# Reading an antibody interface on GroES

GroES is the co-chaperonin that caps the GroEL folding chamber. The site considered here combines strands and loops, and the binder is an antibody Fv.

GroES sequence: MRLKPLGDRVVVKVIQAEEVTKGGVILPGTAKEKPQQGEVVAVGTGEYIDGKKVELEVKVGDRVIFSKYAGTEVKLDGEEYLLLRESDILAIIE

Starting Fv: VH: EVQLVQSGAEVKKPGESLKISCKGSGYTFTSYWIGWVRQMPGKGLEWMGDIFPGNSVTYYSEKFKVQVTISADKSISTAYLQWSSLKASDTAMYYCARSLTLVRPKLAYWGQGTLVTVSS VL: DIVMTQTPLSLSVTPGQPASISCRSSQSSPFSNGNSGLHWYLQKPGQSPQLLIYEGSNRFEGVPDRFSGSGSGTDFTLKISRVEAEDVGVYYCMQDLQSPPTFGQGTKVEIK

A model of the two together, with the target as the first chain:
């Protein structure tokens, strides 16, 4: 089964890897707290603004960082997913 | 069965370091938050911080952020709470607890507690 | 930080009688994503805390149905319809809607 989020919602799977910058450099001790990361597995249908549909900026496969404790857990076929609003997503890691 | 087993009681002197542990079993260790809660003698519960062991994302209460370090070793399903220099005021019971879900730290499963006594 | 204020701080109850514990937040705690961020715990004498009620009104596994939670906004209530001897201990509310999570100061329940 697959989730199809509605509106500005995004389904993510929390990433199971410790943060490492490109080139292997870990940010020095200033990162005692780090934002949570997820991989986008589904994106919402979009929002209408002034009668026009505006697609979400995130895409399936994107790695994103998001707000502390944001989202709603969704369990599907024994797997845990996170349902976020686009506004909970702080950045895409390119 | 979800179980959290904490390391044994500690008696320490001010200025000493300490690392206490919390071993989780009966669930996927990397998929839930482990939080730490302090209870001073005769007092209530204080949330100290937590860690998501799958990626080591760690959050702290501002009160404790400078005083302790929270870490985990997912290869042995163990979370840690660590002081570099203990004070007498650190005398308390310390609990670890696992969140109910992967999202918020509603603490569902609790360890038995580790009593830390700091006195000269 | 959100301050959680419990009343009463101490409660002495005749076995079989009801008990009610209130918890008030210093800020509104609206449902986030349709869920309440308020939870209730019991710490029996000499034991670790145990989860009783999560997300306002859901009983955790194994919790008797004499325990119920209700409330919204800033005001929440835990009710015990018939207090039993095994219900003795300190009850805490806890919020996790905003970081950091915070506990109420506790309500000690005793049997007369």
């Amino acid at each position: 089964m697959r989730l199809k989020p509605l509106g500005d919602r995004v389904v993510v799977k929390v990433i199971q890897a410790e943060e490492v910058t490109k080139g292997g450099v870990i940010l020095p001790g200033t990162a005692k707290e780090k934002p949570q990361q997820g991989e986008v597995v589904a994106v919402g249908t979009g929002e209408y603004i002034d009668g026009k549909k505006v697609e979400l900026e995130v895409k399936v496969g994107d790695r994103v960082i998001f707000s502390k404790y944001a989202g709603t857990e969704v369990k599907l076929d024994g797997e845990e997913y996170l349902l976020l609003r686009e506004s909970d997503i702080l950045a895409i890691i390119e | 069965e979800v179980q959290l087993v904490q390391s044994g009681a500690e008696v320490k002197k001010p200025g000493e370091s300490l690392k206490i542990s919390c071993k989780g079993s009966g669930y996927t260790f990397t998929s839930y938050w482990i939080g730490w809660v302090r209870q001073m003698p005769g007092k209530g519960l204080e949330w100290m911080g937590d860690i998501f062991p799958g990626n080591s994302v760690t959050y702290y209460s501002e009160k404790f952020k400078v005083q302790v370090t929270i870490s985990a070793d997912k290869s042995i399903s163990t979370a840690y709470l660590q002081w570099s220099s203990l004070k007498a005021s650190d005398t308390a019971m310390y609990y670890c607890a696992r969140s109910l879900t992967l999202v918020r730290p509603k603490l569902a499963y609790w360890g038995q507690g580790t009593l830390v006594t700091v006195s000269s | 930080d959100i301050v959680m204020t419990q009343t009463p701080l101490s409660l002495s109850v005749t076995p079989g009688q009801p008990a009610s514990i209130s918890c008030r937040s210093s800020q509104s705690s609206p449902f986030s994503n349709g869920n309440s961020g308020l939870h209730w715990y019991l710490q029996k004498p000499g034991q670790s805390p145990q989860l009783l009620i999560y997300e306002g009104s859901n009983r955790f596994e194994g919790v008797p149905d004499r325990f119920s939670g209700s409330g919204s906004g800033t005001d929440f209530t835990l009710k015990i319809s018939r207090v039993e001897a095994e219900d003795v201990g300190v009850y805490y509310c806890m919020q996790d809607l905003q970081s950091p999570p915070t506990f109420g100061q506790g309500t000690k329940v005793e049997i007369k």

Numbering is sequential along each chain and follows no antibody scheme. Antibody residues carry VH or VL; unlabelled residues belong to GroES. Every structure and binding outcome here is a computed prediction, not a measurement. Each variant is built on the template, the best design so far, which is initially the starting Fv.

## The VH loops

Problem 1. VH Asp50 hydrogen-bonds to and rests against Tyr69, VH Gly54 grazes Gln16 and Ala17, and VH Ser56 grazes Lys34. True or false: VH D50I, G54S and S56R together change predicted binding very little.

Solution. False; predicted binding deteriorates sharply, and no reliable pose emerges. Isoleucine cannot keep the side-chain hydrogen bond, but any of the replacements could be responsible.

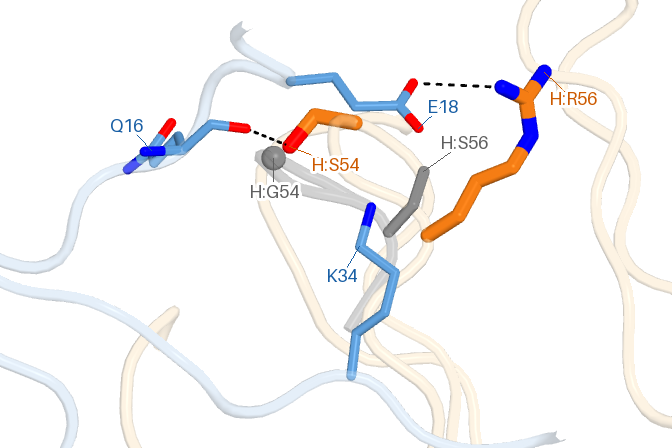
VH G54S and S56R, old side chains gray and new ones orange, with GroES Gln16, Glu18 and Lys34 in blue. Throughout, dashed lines are the polar contacts of just the one model drawn; a bond that most other predictions lack is treated as absent in the text.

Problem 2. VH Asp50 bonds to Tyr69, VH Thr101 lies against Glu73, and VH Leu102 against Glu80 and Leu82. What consequence do VH D50E, T101P and L102G have for binding?

Solution. Predicted binding becomes much weaker, with the placement uncertain. Glycine removes the leucine's packing surface and proline restricts the backbone, so CDR-H3 may fit less well.

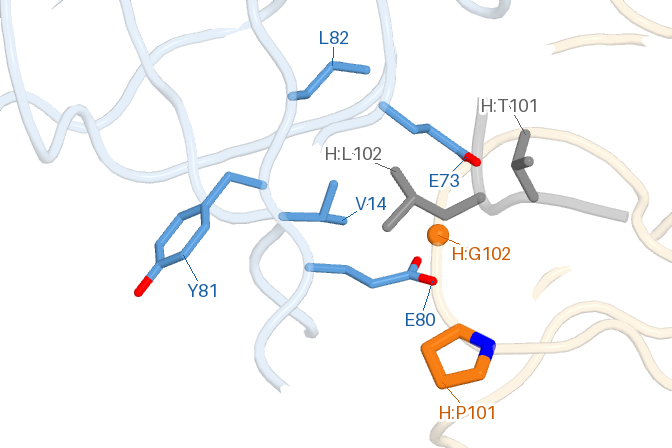
VH L102G and T101P with GroES Val14, Glu73, Glu80, Tyr81 and Leu82.

Problem 3. VH Leu102 contacts Glu80 and Leu82, while VH Arg104 brushes Tyr69 and VH Pro105 rests on it. Is the VH L102G, R104F, P105N variant a tighter or looser binder than the template?

Solution. Far looser in the prediction, with no dependable pose. The recurrence of VH L102G suggests that the leucine matters, though no variant isolates it.

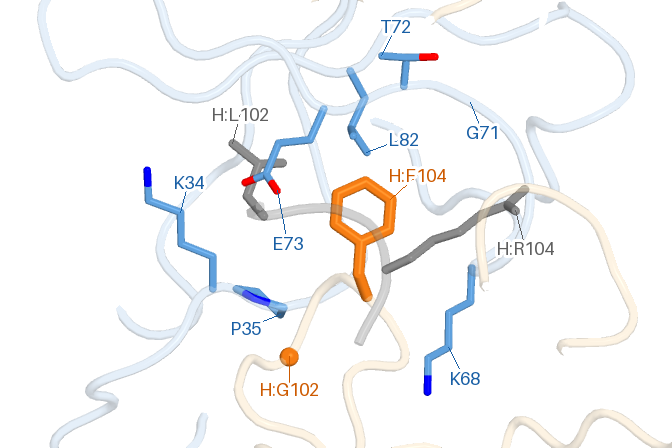
VH R104F and L102G with GroES Lys34, Pro35, Lys68, Gly71, Thr72, Glu73 and Leu82.

Problem 4. VH Phe52 meets Val14, VH Thr101 meets Glu73, and VH Pro105 meets Tyr69, which VH Arg104 skims. True or false: VH F52Y, T101K, R104K and P105L hardly change binding.

Solution. False; modelled binding deteriorates greatly. Lysine near Glu73 looks complementary, but longer side chains may crowd CDR-H3. The structure is too uncertain to tell.

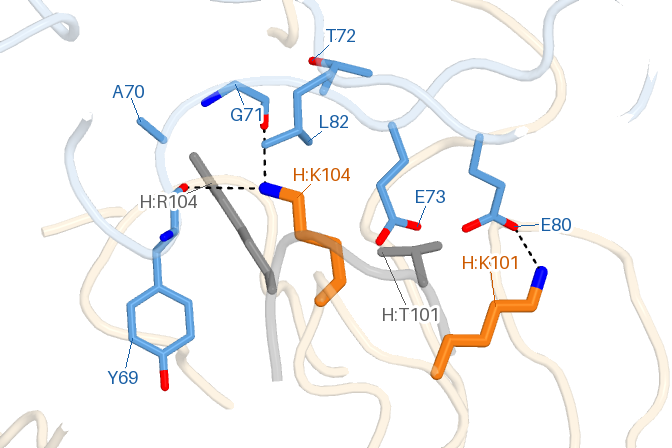
VH R104K and T101K with GroES Tyr69, Ala70, Gly71, Thr72, Glu73, Glu80 and Leu82.

Problem 5. VH Pro105 sits against Tyr69. What consequence does VH P105Y alone have?

Solution. Binding is predicted to become much weaker, and no convincing pose remains. Here a single replacement is responsible, plausibly because the position has too little room for an aromatic ring.

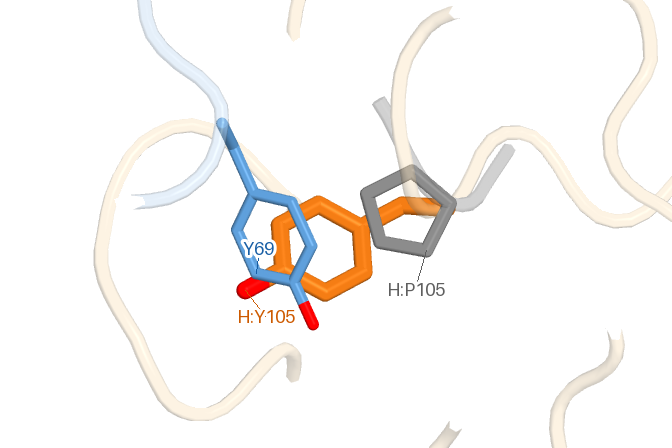
VH P105Y, laid onto the template's pose, with GroES Tyr69.

Problem 6. VH Phe52 touches Val14, VH Tyr59 spans Glu33, Lys68 and Tyr69, and VH Pro105 touches Tyr69. Do VH F52W, Y59E and P105G give a tighter or looser binder?

Solution. Much looser, as computed, with unresolved contacts. One possibility is that VH Y59E sacrifices a broad packing surface while bringing negative charge toward Glu33.

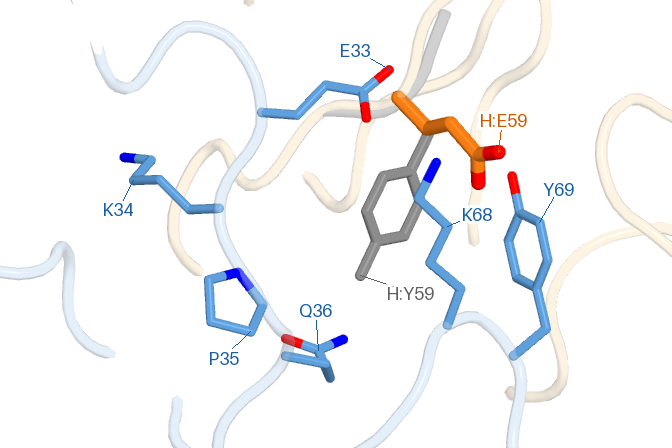
VH Y59E, laid onto the template's pose, with GroES Glu33, Lys34, Pro35, Gln36, Lys68 and Tyr69.

Problem 7. VH Val57 contacts Pro35 and Gln36; VH Tyr59 contacts Glu33, Lys68 and Tyr69; VH Val103 contacts Gly71, Thr72, Glu73 and Leu82; and VH Pro105 contacts Tyr69. True or false: VH V57M, Y59K, V103Q and P105M leave binding much the same.

Solution. False; predicted binding falls steeply, without a trustworthy pose. Long, flexible side chains may pack less neatly than the compact or rigid ones they replace.

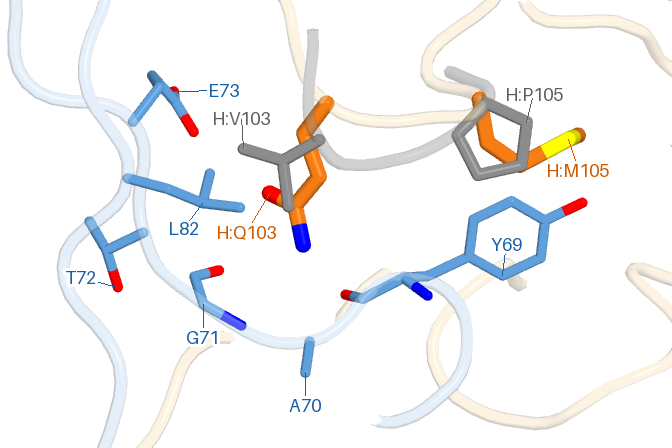
VH V103Q and P105M, laid onto the template's pose, with GroES Tyr69, Ala70, Gly71, Thr72, Glu73 and Leu82.

## Around GroES Tyr69 and Thr72

Problem 8. VH Trp33 leans on Tyr69, VH Arg104 grazes it, and VL Asn33 hydrogen-bonds to Thr72. What consequence do VH W33V, VH R104M and VL N33T have?

Solution. Modelled binding becomes far weaker, and the Fv cannot be placed reliably. Losing the large ring and shortening a hydrogen-bonding side chain may both contribute.

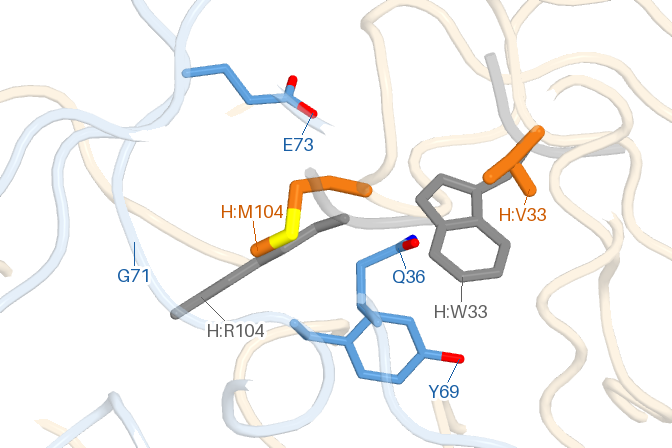
VH R104M and W33V with GroES Gln36, Tyr69, Gly71 and Glu73.

Problem 9. VL Ser99, in CDR-L3, lightly contacts Lys68 and Tyr69. Is the VL S99T variant tighter or looser than the template?

Solution. Looser by prediction, though the drop is smaller than the preceding ones. The pose is uncertain, but threonine's extra methyl group may crowd this spot. The starting Fv remains the template.

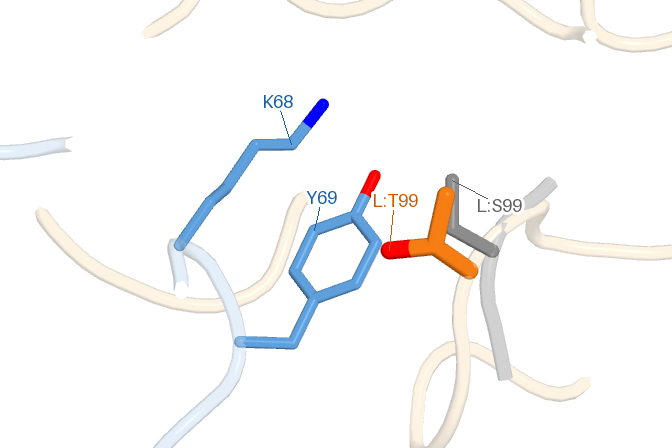
VL S99T with GroES Lys68 and Tyr69.

Problem 10. VH Val57 rests on Pro35 and Gln36, and VH Val103 on Gly71, Thr72, Glu73 and Leu82. In CDR-L1, VL Ser29 and VL Ser32 make no lasting target contact. True or false: VH V57A and V103F with VL S29L and S32E change binding very little.

Solution. False; predicted binding improves, and this variant becomes the template. VL Glu32 forms a salt bridge with Arg9, VH Phe103 lies against Glu73 and Leu82, and VH Ala57 keeps Gln36. VL Leu29 finds no steady partner.

Elsewhere, hydrogen bonds appear between the backbones of VH Thr58 and Lys34, from VH Thr101 to Glu73, and from VH Arg104 to the Tyr69 backbone. VH Trp33 and VH Asp50 release Tyr69. The new charge pair plausibly helps, but the gain belongs to the whole set.

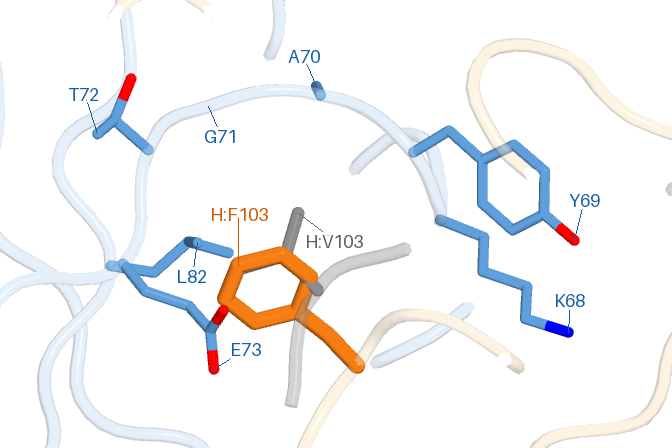
VH V103F with GroES Lys68, Tyr69, Ala70, Gly71, Thr72, Glu73 and Leu82.

Problem 11. VH Leu100 has no stable target contact, and VH Phe103 meets Glu73 and Leu82. VH Arg104 and VH Pro105 touch Tyr69, the arginine also bonding to its backbone. What consequence do VH L100Y, F103I, R104F and P105D have?

Solution. Computed binding becomes much weaker, with no settled pose, so the template stays. Phenylalanine cannot supply arginine's side-chain hydrogen bond, a possible cost within this extensive rewrite of CDR-H3.

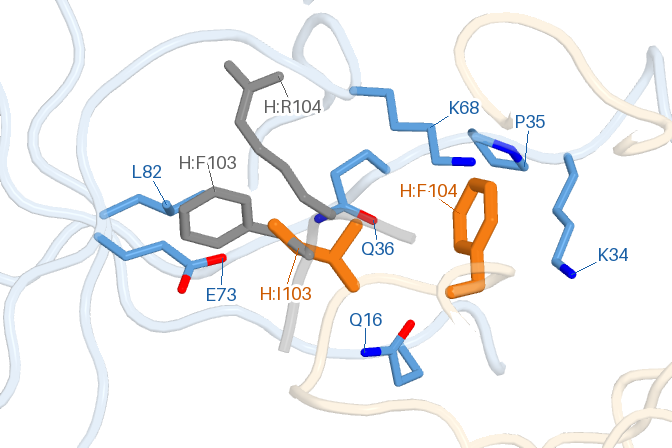
VH F103I and R104F with GroES Gln16, Lys34, Pro35, Gln36, Lys68, Glu73 and Leu82.

## CDR-H1 and CDR-L3

Problem 12. VH Thr30 only brushes Gln16 in the template. Is the VH T30S variant tighter or looser?

Solution. Neither; predicted affinity roughly matches the template, which is retained. Serine also brushes Gln16, suggesting that the lost methyl does little. VH Lys65 gains packing against Lys32 and VL Glu55 is no longer close to Glu73, without evident benefit.

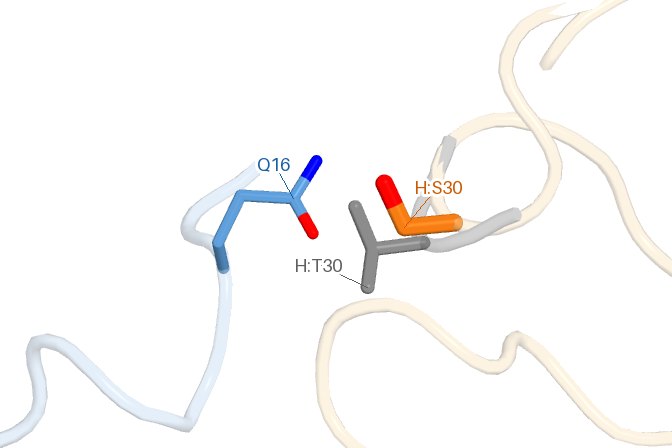
VH T30S with GroES Gln16.

Problem 13. VL Pro101 lies against Tyr69. True or false: VL P101E changes binding very little.

Solution. False; modelled binding improves, and the replacement is carried forward. VL Glu101 keeps the Tyr69 packing, hydrogen-bonds to that tyrosine and forms a salt bridge with Lys68. Adding polar partners without giving up packing probably explains the gain.

Meanwhile, VH Gly54 gains a backbone hydrogen bond with Ala17, VH Lys65 settles against Lys32, and VH Tyr59 trades a bond to the Gln36 backbone for one to the Lys68 backbone.

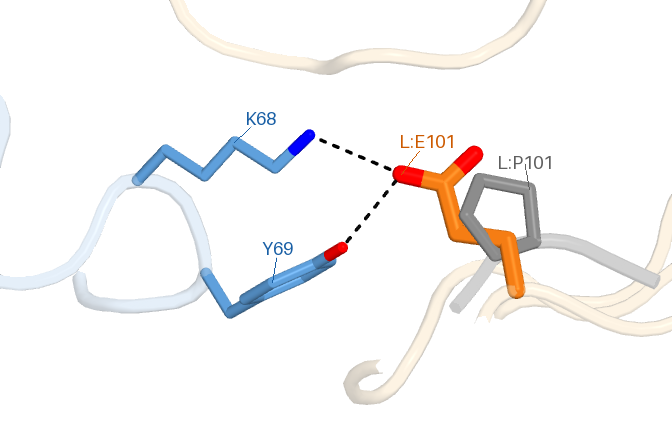
VL P101E with GroES Lys68 and Tyr69.

## CDR-H2, CDR-H3 and their VL neighbours

Problem 14. VH Phe52 contacts Val14, VH Thr101 touches and hydrogen-bonds to Glu73, VH Phe103 contacts Glu73 and Leu82, and VL Gln98 grazes Tyr69. What consequence do VH F52Q, T101H and F103R with VL Q98L have?

Solution. Predicted binding becomes far weaker, and the contacts cannot be assigned. Exchanging aromatic rings for polar groups may spoil packing against the hydrophobic Val14 and Leu82.

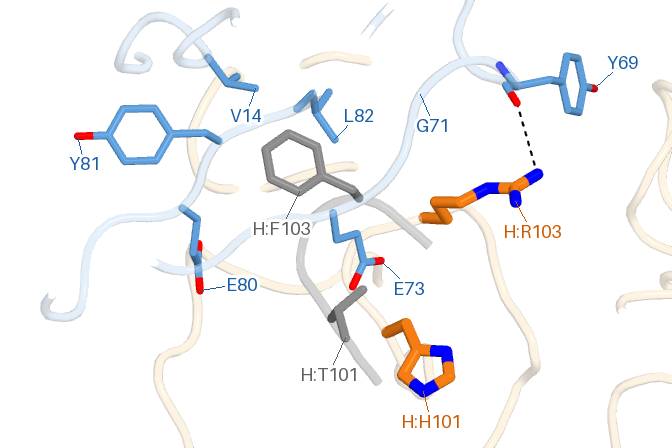
VH F103R and T101H with GroES Val14, Tyr69, Gly71, Glu73, Glu80, Tyr81 and Leu82.

Problem 15. VH Gly54 shares a backbone hydrogen bond with Ala17, VH Thr101 bonds to Glu73, VH Phe103 meets Glu73 and Leu82, and VL Ser99 rests on Tyr69. Do VH G54Y, T101H and F103I with VL S99T give a tighter or looser binder?

Solution. Much looser by prediction, with no reliable pose; the template stands. VL S99T was unfavorable alone, and histidine may disturb the Glu73 bond, but the contributions cannot be separated.

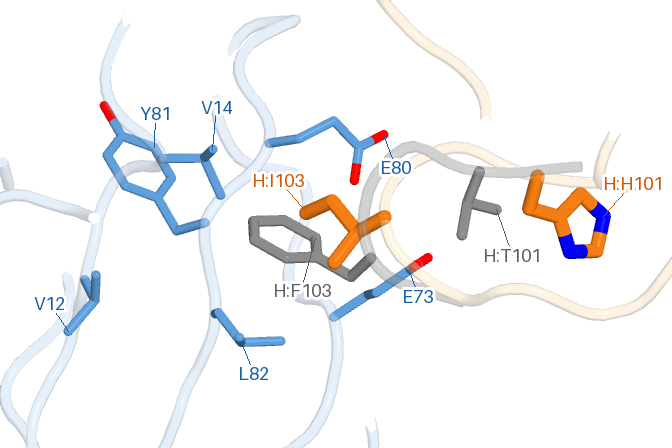
VH F103I and T101H with GroES Val12, Val14, Glu73, Glu80, Tyr81 and Leu82.

Problem 16. VH Asn55 hydrogen-bonds to Gln36 and the Ile15 backbone, VH Pro105 now skims Lys68, and VL Ser99 touches Tyr69. True or false: VH N55S and P105D with VL S99A scarcely alter binding.

Solution. False; computed binding improves, giving a new template. VH Asp105 forms a salt bridge with Lys68, VH Ser55 keeps only the Gln36 bond, and VL Ala99 still touches Tyr69.

VH Tyr59 gains packing with Tyr69, VH Leu102 with Leu82, and VH Arg104 bonds to the Lys68 backbone. The VH Thr30 backbone bond to Gln16 is lost, as is packing of VH Lys65 against Lys32 and VH Phe103 against Leu82. Charge pairing is a plausible cause, though unisolated. VH P105D also appeared in variant 11, so the accompanying changes matter.

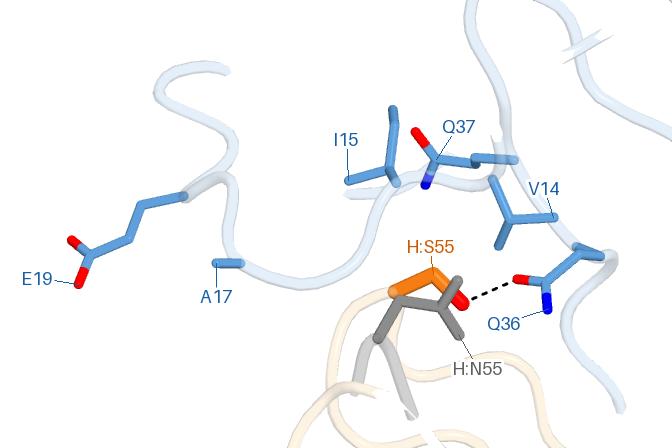
VH N55S with GroES Val14, Ile15, Ala17, Glu19, Gln36 and Gln37.

Problem 17. VH Asp50 now forms a salt bridge with Lys68. VH Tyr59 contacts Pro35, Lys68 and Tyr69 and bonds to the Lys68 backbone. VH Phe103 meets Thr72 and Glu73, and VL Asn33 grazes Thr72. What consequence do VH D50E, Y59K and F103P with VL N33G have?

Solution. Binding is predicted to become much weaker, with the pose in doubt, and the template is kept. Lost aromatic packing and added positive charge near Lys68 are possible reasons.

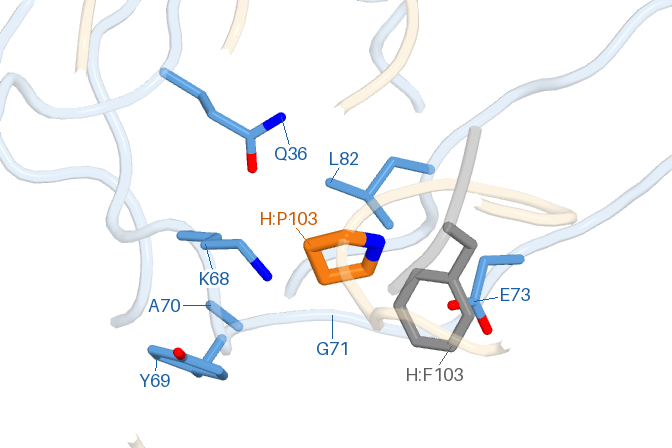
VH F103P with GroES Gln36, Lys68, Tyr69, Ala70, Gly71, Glu73 and Leu82.

## The whole interface

The best design is variant 16, carrying VH N55S, V57A, V103F and P105D with VL S29L, S32E, S99A and P101E. Its predicted binding is far better than the starting Fv's, and its interface is modelled with confidence.

Final Fv: VH: EVQLVQSGAEVKKPGESLKISCKGSGYTFTSYWIGWVRQMPGKGLEWMGDIFPGSSATYYSEKFKVQVTISADKSISTAYLQWSSLKASDTAMYYCARSLTLFRDKLAYWGQGTLVTVSS VL: DIVMTQTPLSLSVTPGQPASISCRSSQSLPFENGNSGLHWYLQKPGQSPQLLIYEGSNRFEGVPDRFSGSGSGTDFTLKISRVEAEDVGVYYCMQDLQAPETFGQGTKVEIK

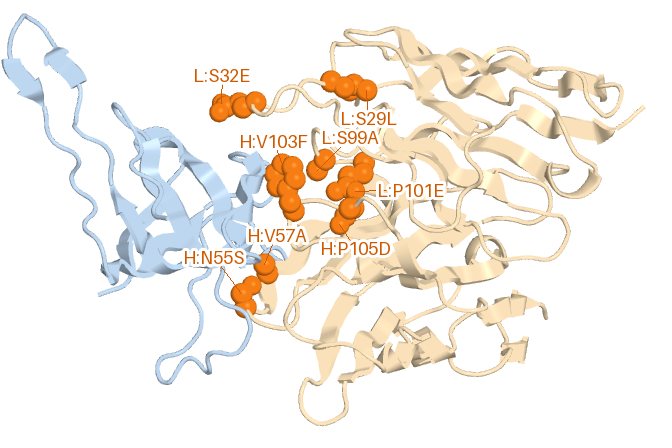
The final complex, with GroES pale blue, the Fv pale orange and side chains that differ from the start as orange spheres.

The predictions favor acidic partners for the site's Lys68 and Arg9: VH Asp50, VH Asp105 and VL Glu101 around the lysine, and VL Glu32 facing the arginine. Only the benefit of VL Glu101 is shown in isolation. Around Tyr69, they favor aromatic VH Tyr59, small VL Ala99, and VH Arg104 reaching the target backbone.

Hydrophobic packing comes from VH Phe52 at Val14, VH Leu102 at Val14 and Leu82, and VH Phe103 along Thr72 and Glu73. Small hydroxyl side chains link VH Thr101 to Glu73 and VH Ser55 to Gln36. VH Thr58 and nearby framework residues hold the Lys32 to Lys34 loop, largely through their backbones.

The predictions disfavor a bulky tyrosine at VH 105 and a branched threonine at VL 99. Less certainly, since those replacements came in groups, they argue against removing the VH Leu102 side chain, putting charge at VH 59, or enlarging VH Thr101.